The binder, a nanobody, covered a mostly helical surface on a PadR family transcriptional regulator from Streptococcaceae. One long helical stretch presented leucine, tyrosine, methionine and phenylalanine side chains, then continued into a more polar patch of glutamines, threonine and asparagine. Beside it lay several lysines from other parts of the chain.

The target sequence: MEQTQLLKGILEGCVLEIISQREIYGYELIQILNEKGFNIVAGTVYPLLQKLEKKTYIRSRLKASPEGPDRKYFSLTKEGRLYLKMFWQQWEGLLTNVTNVRGGKSK

The starting nanobody: QLQLVESGGGLVQAGGSLRLSCTASGSTEGSGWFRQGPGKEREFVAYIVTGNGRTYYADSVKGRFTISRDNAKNTLYLQMNSLKSEDTAVYYCAAFVWGDDMYQLVWGKGTRVTVSS

In silico complex, binder last:
């Protein structure tokens, strides 16, 4: 049950991690996630970004784009950085539990 | 809504010890301690995973601080030994709870620790 809930929340942590590395806009974020193998679309990512902003884990600002209308760029807030720190601690703990369920074999 | 209440803060001399407590009103997926020193940003101190009890510490407190949890009392502890003046801060309890299709970070109101020379 906790494992199922954490799997549903993994995307949030990955999105926050990418945003922590540089200020980016939504399309660029989708590209990075798909390069990492997530096979994800705008219809999934943009509602997530809205939720993260509502919870104050990210903030946005408009920036000029050389290729068209202004784009909404995202960066982490102080609360987002604290969330991400705890997320990675929790994820590493879950990974250990999941590994132990398979009988403790590593690799 | 989950509520976290810290206690145990106070004034202590350098080299001394102090034990912080945090009582939660409900279940958490994991909980930990952060602190905020004068003029500084809030920083991670320690984290314990509910269930398996795995612990994580900031490098600055390893070997001096011990996080633990009493599941029956739903209470998180931070044993702080060999305290230094740089440990002076407001200490915050924090917990992950599941809600609104994501983990959410919930904070206590903090307890002040002052380490005097």
């Amino acid at each position: 049950m906790e494992q199922t809930q954490l799997l549903k929340g993994i995307l949030e942590g990955c999105v926050l991690e990418i945003i922590s590395q540089r200020e980016i806009y939504g399309y660029e974020l989708i590209q990075i996630l798909n390069e990492k193998g997530f096979n994800i679309v705008a219809g999934t990512v943009y509602p997530l970004l809205q939720k993260l902003e509502k919870k104050t884990y990210i903030r946005s600002r408009l920036k000029a784009s050389p290729e068209g209308p202004d784009r909404k760029y995202f960066s982490l807030t102080k609360e987002g950085r604290l969330y991400l720190k705890m997320f990675w601690q929790q994820w590493e703990g879950l990974l250990t539990n999941v590994t132990n369920v398979r009988g403790g074999k590593s690799k | 809504q989950l509520q976290l209440v810290e206690s145990g803060g106070g004034l202590v001399q350098a080299g001394g010890s102090l034990r912080l407590s945090c009582t939660a009103s409900g279940s958490t997926e994991g909980s930990g301690w952060f602190r905020q020193g004068p003029g500084k940003e809030r920083e991670f101190v320690a984290y314990i995973v509910t269930g398996n009890g795995r612990t994580y510490y900031a490098d600055s407190v390893k070997g001096r601080f011990t996080i633990s949890r009493d599941n029956a009392k739903n209470t998180l502890y931070l044993q702080m030994n060999s305290l230094k003046s740089e440990d002076t801060a407001v200490y915050y309890c924090a917990a992950f709870v599941w809600g609104d299709d994501m983990y959410q970070l919930v904070w206590g109101k903090g307890t002040r620790v002052t380490v005097s020379s």

Every structure here was predicted, and every binding outcome was inferred from those models, with nothing measured. Numbering is sequential along each chain and follows no antibody scheme. Each trial began from the best design up to that point, the parent sequence.

## Trial 1: Lysine at 101

Lysine in place of the binder's Asp101 was predicted to weaken binding. The aspartate had only grazed the target's Glu12 and Lys51, and the lysine variant could not be placed reliably on the target. A positive charge may have been unwelcome so near that target lysine. Asp101 stayed.

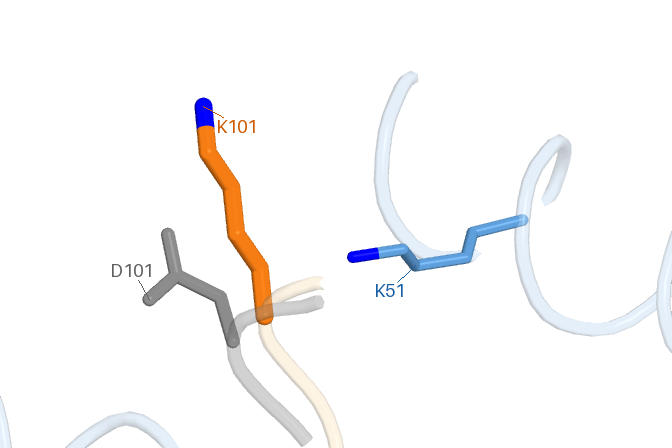
Lysine (orange) in place of the binder's Asp101 (gray), with the target's Lys51 (blue). In every panel, a dashed line is a polar contact in that particular model; only those that persist from model to model count as bonds in the text.

## Trial 2: Tyrosine at 98

Tyrosine in place of the binder's Trp98 left predicted binding about the same. The tryptophan had rested against the target's Gln5 and Lys8, whereas the smaller ring found no consistent partner. Those contacts apparently contributed little, and the parent sequence was kept.

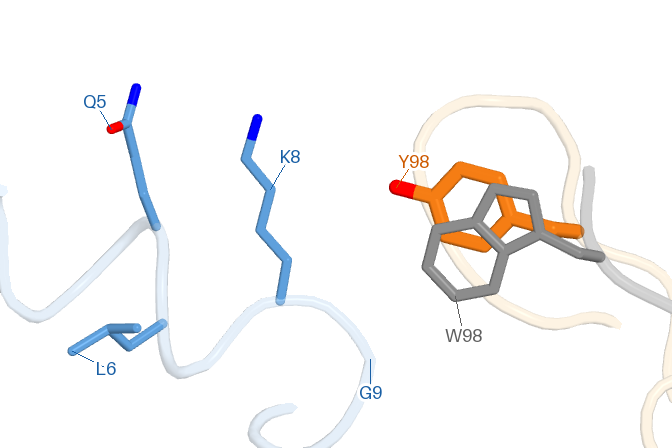
Tyrosine in place of Trp98, with the target's Gln5, Leu6, Lys8 and Gly9.

## Trial 3: Serine at 98

With serine in place of Trp98, predicted binding was again essentially unchanged. Serine made no lasting contact, and the binder's Gln104 also lost its hydrogen bond to the target's Lys55. Even removing the ring altogether was tolerated, so this position probably carried little of the interface. Trp98 remained.

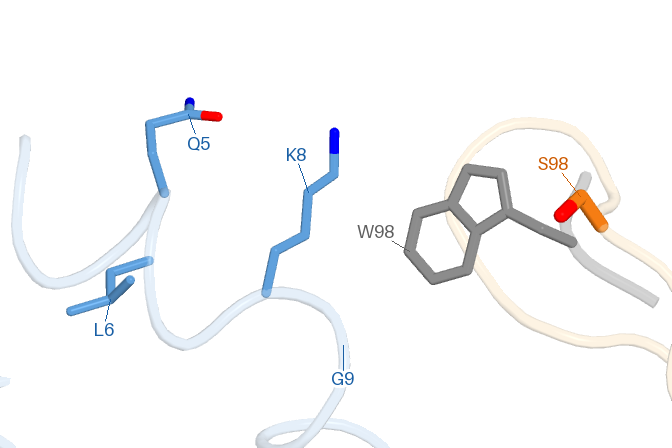
Serine in place of Trp98, with the target's Gln5, Leu6, Lys8 and Gly9.

## Trial 4: Isoleucine at 101

Isoleucine in place of the binder's Asp101 was predicted to weaken binding greatly. The aspartate's light contact with the target's Glu12 and Lys51 gave way to a complex too uncertain to interpret. Since an uncharged side chain also fared badly, repulsion could not explain both results at this position. More likely the aspartate itself mattered, for its charge or for the shape of the CDR3 loop, and it was retained.

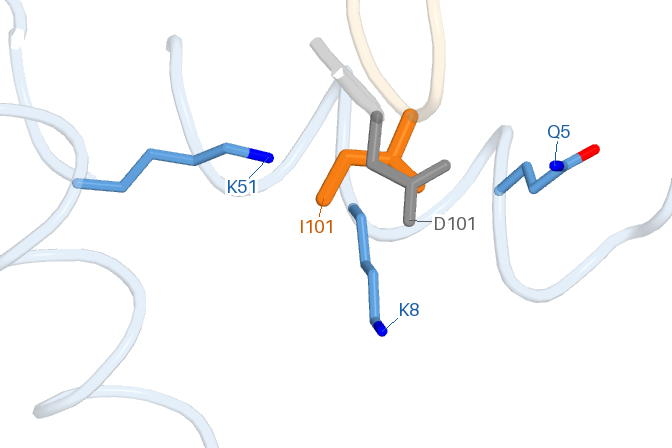
Isoleucine in place of Asp101, with the target's Gln5, Lys8 and Lys51.

## Trial 5: Asparagine at 103

Asparagine in place of the binder's Tyr103 made no appreciable difference to predicted binding. The tyrosine had lain against the target's Gln5 and hydrogen-bonded through its backbone to the target's Tyr83. Asparagine formed hydrogen bonds with the target's Gly9 backbone and Tyr83, and its own backbone bonded to the target's Glu12 and Lys55.

Meanwhile the binder's Trp98 moved from the target's Gln5 and Lys8 to Phe87 and Gln90, and the binder's Tyr56 lost its bond to the target's Gly93. Gains and losses may have cancelled, and the replacement was not kept.

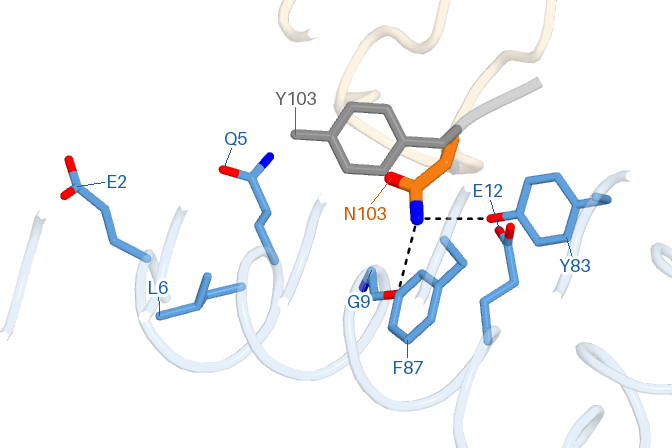
Asparagine in place of Tyr103, with target residues including Gln5, Gly9, Glu12 and Tyr83.

## Trial 6: Positions 29, 49, 96 and 98

This trial put aspartate in place of the binder's Glu29, threonine in place of Val49, leucine in place of Phe96 and tyrosine in place of Trp98. Together they were predicted to weaken binding, and none was carried forward.

The variant had no dependable binding geometry. Phe96 had nestled among the target's Tyr83, Met86, Phe87 and Gln90, a site that leucine might fill less well, and tyrosine at 98 had been harmless alone. That made position 96 a reasonable suspect, although its effect was not separated from the others.

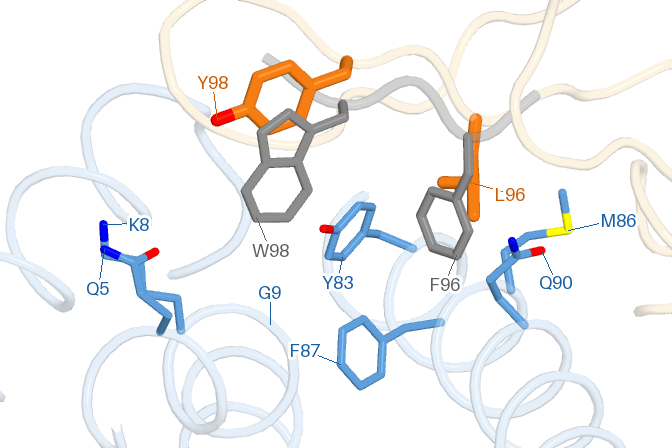
Leucine in place of Phe96 and tyrosine in place of Trp98, with target residues including Lys8, Tyr83, Met86, Phe87 and Gln90.

## Trial 7: Positions 54, 100, 103 and 104

The binder received leucine in place of each of Arg54, Asp100 and Gln104, and glycine in place of Tyr103. The combination was predicted to weaken binding and was dropped.

In the parent sequence, Arg54 had leaned on the target's Thr96, while Asp100 and Gln104 held the target's Lys55 by a salt bridge and a hydrogen bond. Leucine can supply neither polar interaction, and glycine may have loosened the loop. The new complex was too poorly defined to confirm either idea.

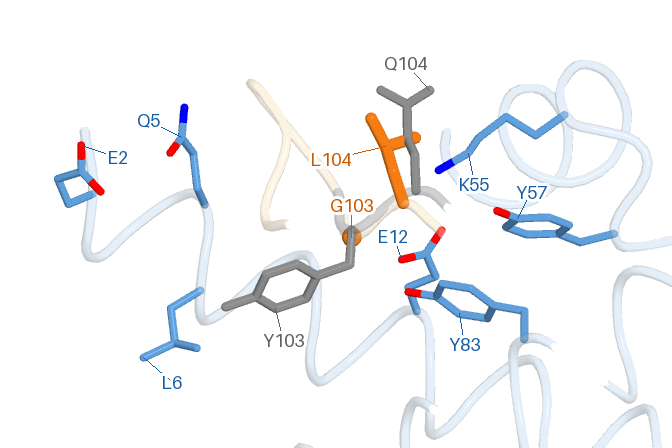
Glycine in place of Tyr103 and leucine in place of Gln104, with target residues including Gln5, Lys55, Tyr57 and Tyr83.

## Trial 8: Asparagine at 49

Asparagine in place of the binder's Val49 was predicted to strengthen binding greatly, and this design became the parent sequence. The contacts did not explain the gain. Valine had skimmed the target's Gln89, Gln90 and Gly93, asparagine only brushed Gln90, and the binder's Glu29, Arg54 and Tyr56 each lost an interaction. Possibly a polar side chain suited this polar end of the target helix better than a branched hydrocarbon did.

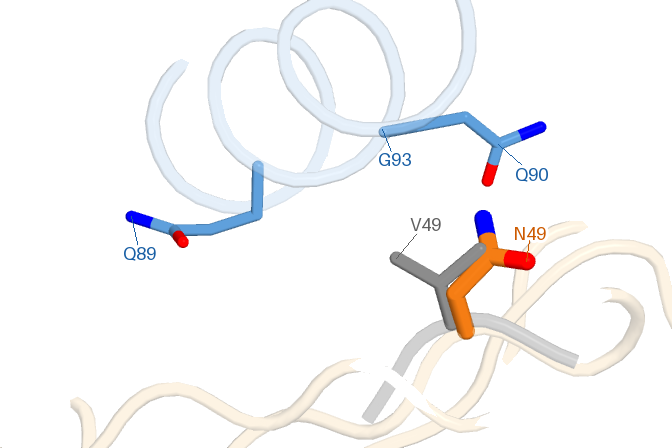
Asparagine in place of Val49, with the target's Gln89, Gln90 and Gly93.

## Trial 9: Positions 30, 32, 103 and 104

Next came valine in place of the binder's Gly30, aspartate in place of Gly32, arginine in place of Tyr103 and glutamate in place of Gln104. The set was predicted to strengthen binding, and all of it entered the parent sequence.

Val30 had no regular partner. Asp32 settled against the target's Met86, which glycine had scarcely reached, and hydrogen-bonded to the target's Gln89. Arg103 kept the bonds that tyrosine had by then made to the target's Tyr83 and Gln90, and turned a packing contact with Gly9 into a hydrogen bond to its backbone. Glu104 exchanged a hydrogen bond for a salt bridge with the target's Lys55.

Elsewhere the binder's Asp101 gained a salt bridge to the target's Lys51, and the binder's Asn52 let go of the target's Asn97. Better charge pairing was plausible, but this trial alone could credit no single replacement.

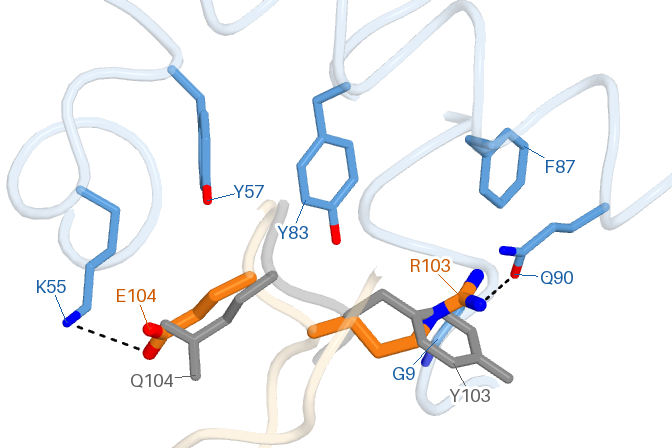
Arginine in place of Tyr103 and glutamate in place of Gln104, with target residues including Gly9, Lys55, Tyr83 and Gln90.

## Trial 10: Tyrosine at 103

Putting tyrosine back in place of the binder's Arg103 was predicted to weaken binding sharply. Arginine had linked the target's Gly9 loop to Tyr83 and Gln90 on the helix, and without it no trustworthy complex emerged. Tyrosine had served in earlier designs, so the need for arginine probably depended on the replacements that arrived with it. Arg103 stayed.

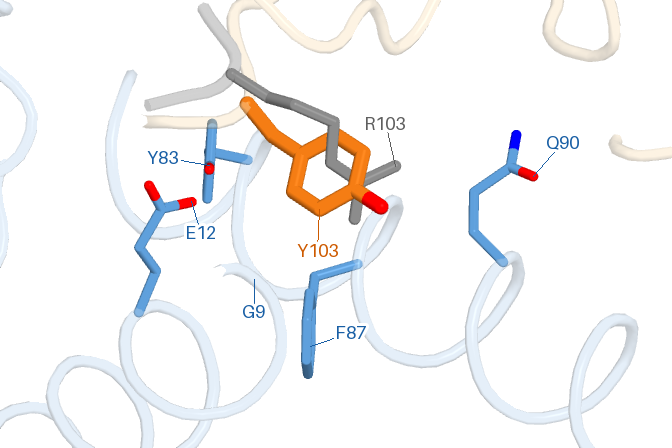
Tyrosine in place of Arg103, with the target's Gly9, Glu12, Tyr83, Phe87 and Gln90.

## Trial 11: Glutamate at 51

A large weakening of binding was predicted for glutamate in place of the binder's Gly51. Glutamate pressed against the target's Asn97, which glycine had hardly met. Across the interface, however, the binder lost Asp101's salt bridge to the target's Lys8, Arg103's bond to the target's Gly9 and Leu105's contact with the target's Tyr57. The added bulk or charge may have shifted the whole nanobody, so that a local contact came at the expense of CDR3. The glycine was kept.

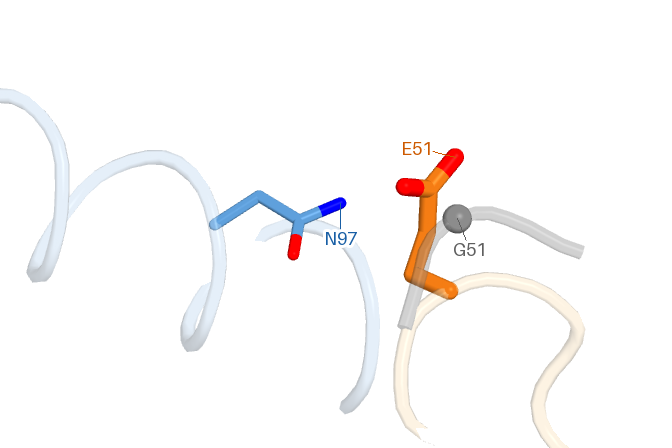
Glutamate in place of Gly51, with the target's Asn97.

## Trial 12: Tyrosine at 49

Predicted binding held level with tyrosine in place of the binder's Asn49. In this parent sequence, asparagine lay just within reach of the target's Gly93 and Asn97. Tyrosine lay against both and hydrogen-bonded to the target's Asn97 and the backbone of Gly93 and Leu94. Perhaps these bonds only repaid the cost of taking polar groups out of water. Asn49 remained.

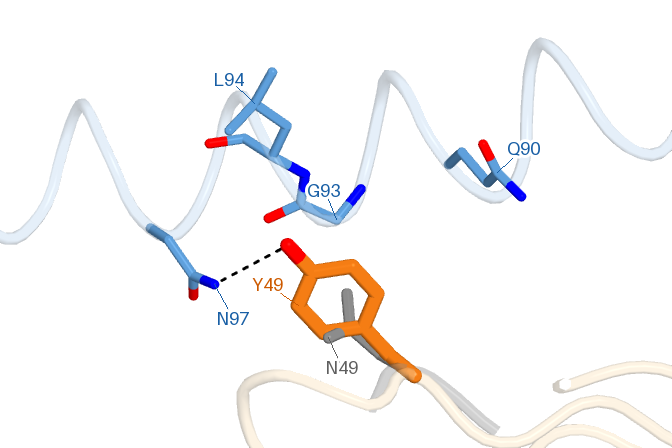
Tyrosine in place of Asn49, with the target's Gln90, Gly93, Leu94 and Asn97.

## Trial 13: Arginine at 99

Arginine in place of the binder's Gly99 was predicted to strengthen binding and was carried forward. Glycine had made no consistent contact, and arginine merely brushed the target's Lys55, so direct contact explained little.

Further away, the binder's Phe44 came against the target's Gln89, and its Asn49 and Asn52 gained hydrogen bonds to the target's Gly93 backbone and Asn97, respectively. The binder's Asp32 and Tyr47 lost their bonds to the target's Gln89, and its Asp101 lost the salt bridge to the target's Lys51. The benefit may have been indirect, perhaps from a less flexible CDR3.

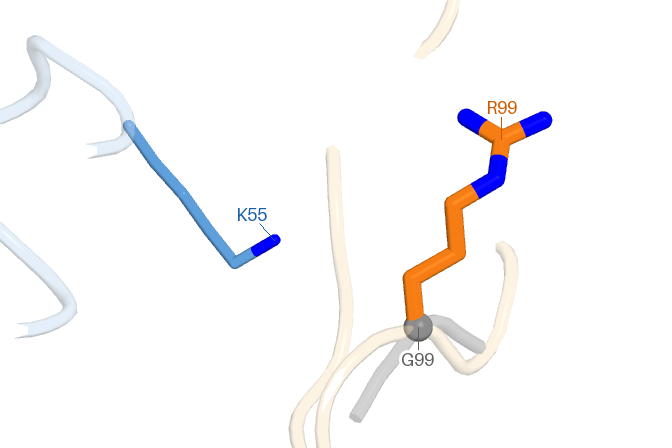
Arginine in place of Gly99, with the target's Lys55.

## Trial 14: Tyrosine at 103 alongside Arg99

In the new parent sequence, tyrosine in place of Arg103 was once more predicted to weaken binding greatly. Arginine had still been bonded to the target's Gly9, Tyr83 and Gln90, and the variant's placement was again uncertain. Arg99 evidently could not compensate, and both arginines stayed in the binder.

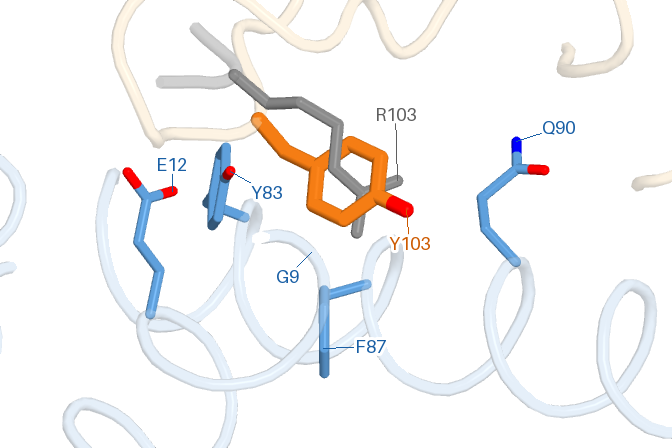
Tyrosine in place of Arg103, with the target's Gly9, Glu12, Tyr83, Phe87 and Gln90.

## Trial 15: Histidine at 49

Histidine in place of the binder's Asn49 was predicted neither to strengthen nor to weaken binding appreciably. It preserved the hydrogen bond to the target's Gly93 backbone and added packing there. Asparagine, tyrosine and histidine can all hydrogen-bond through their side chains, unlike valine, which suggested that polarity counted for more than size. The parent sequence stood.

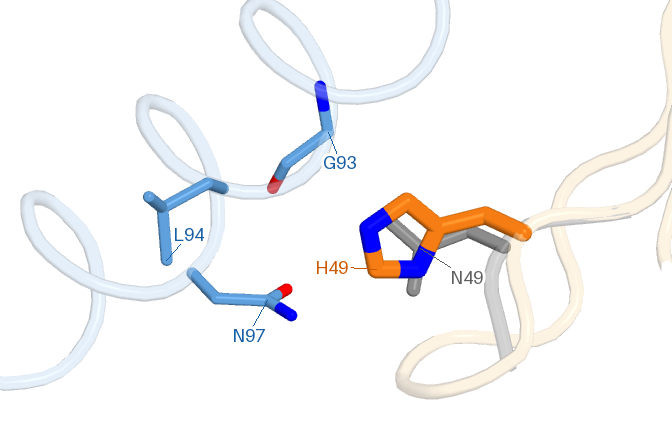
Histidine in place of Asn49, with the target's Gly93, Leu94 and Asn97.

## Trial 16: Glycine at 32

Restoring glycine in place of the binder's Asp32 was predicted to weaken binding. Contact from this position to the target's Met86 became marginal, and the binder's Ala94 lost that methionine too, although its Tyr47 gained it. The binder's Trp107 also lost its hydrogen bond to the target's Glu79. Aspartate seemed to help seat the nanobody around the methionine, and it was retained.

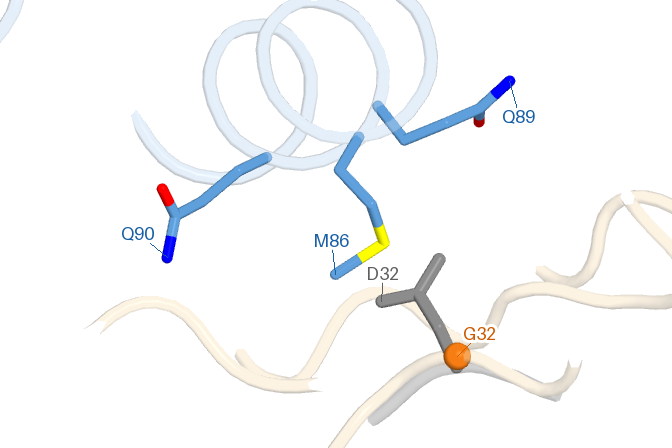
Glycine in place of Asp32, with the target's Met86, Gln89 and Gln90.

## Trial 17: Serine at 100

Binding was predicted to weaken with serine in place of the binder's Asp100. Aspartate had formed a salt bridge with the target's Lys55 and bonded through its backbone to the target's Lys51, while serine held neither. The binder's Asp101 switched from the target's Lys8 to Lys51, apparently without making up the loss. Asp100 stayed.

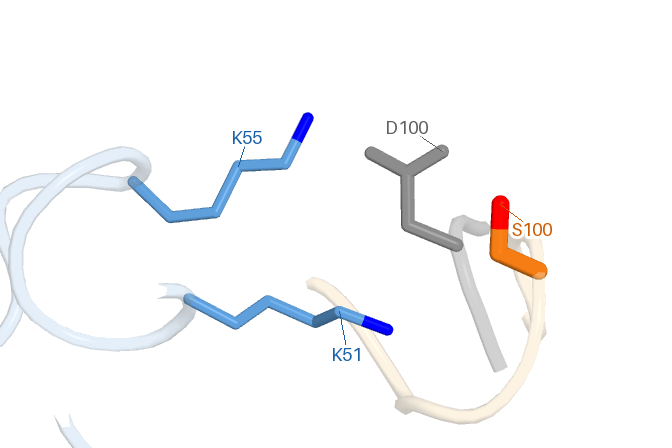
Serine in place of Asp100, with the target's Lys51 and Lys55.

## Trial 18: Methionine at 95

Methionine in place of the binder's Ala95 left predicted binding much as it was. Both residues only grazed the target's Met86, so the longer side chain seemed to add nothing locally, and contacts elsewhere were both gained and lost. The replacement was not adopted.

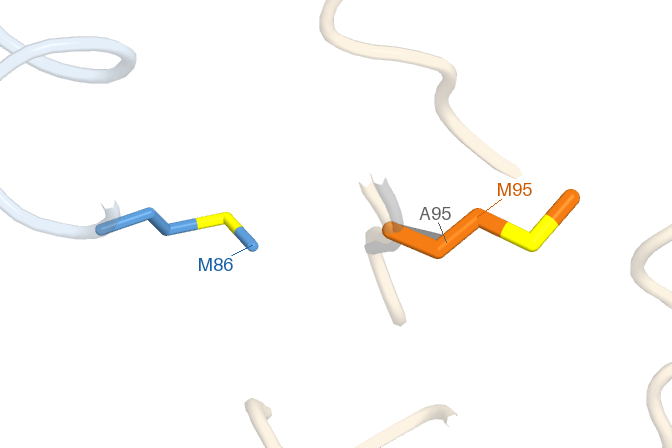
Methionine in place of Ala95, with the target's Met86.

## The final design

The best design was the parent sequence established in trial 13: QLQLVESGGGLVQAGGSLRLSCTASGSTEVSDWFRQGPGKEREFVAYINTGNGRTYYADSVKGRFTISRDNAKNTLYLQMNSLKSEDTAVYYCAAFVWRDDMRELVWGKGTRVTVSS

It differed from the start by Val30, Asp32, Asn49, Arg99, Arg103 and Glu104. Together these were predicted to strengthen binding greatly, and the interface was modelled with confidence.

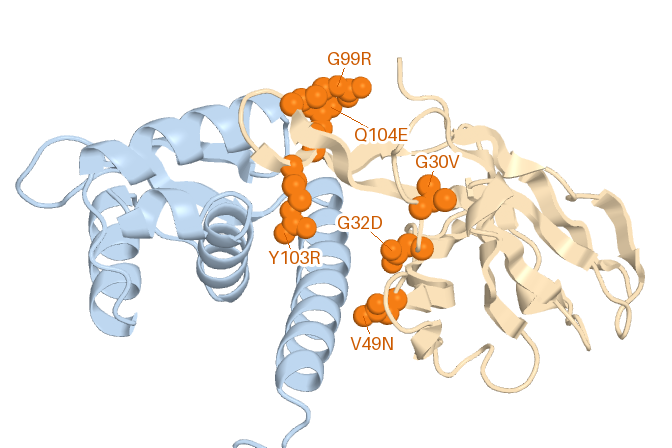
The whole final complex, with the target pale blue, the binder pale orange and the side chains that differ from the start as orange spheres.

## What this target wanted

The predictions favored a hydrophobic cover over the target's Leu82, Tyr83, Met86 and Phe87, supplied by the binder's Phe34, Phe96, Met102, Leu105 and Trp107, with its Phe44 and Tyr47 against the neighbouring glutamines. That reading rested mainly on contacts, since none of these was replaced alone. At the edge of the patch, aspartate did better than glycine at binder position 32.

Facing the target's Lys8, Lys51 and Lys55, the predictions favored aspartates at binder positions 100 and 101. Glutamate at 104 fitted that pattern but was never tested separately. Elsewhere on the binder, they favored arginine at 103 to join the target's loop and helix in the later designs, arginine over glycine at 99, and a hydrogen-bonding side chain at 49. Positions 95 and 98 tolerated the single replacements tried.

The changes to avoid in the binder, by these predictions, were removing the acid at 100 or 101, returning to glycine at 32 or tyrosine at 103 in the later designs, and putting glutamate in place of Gly51.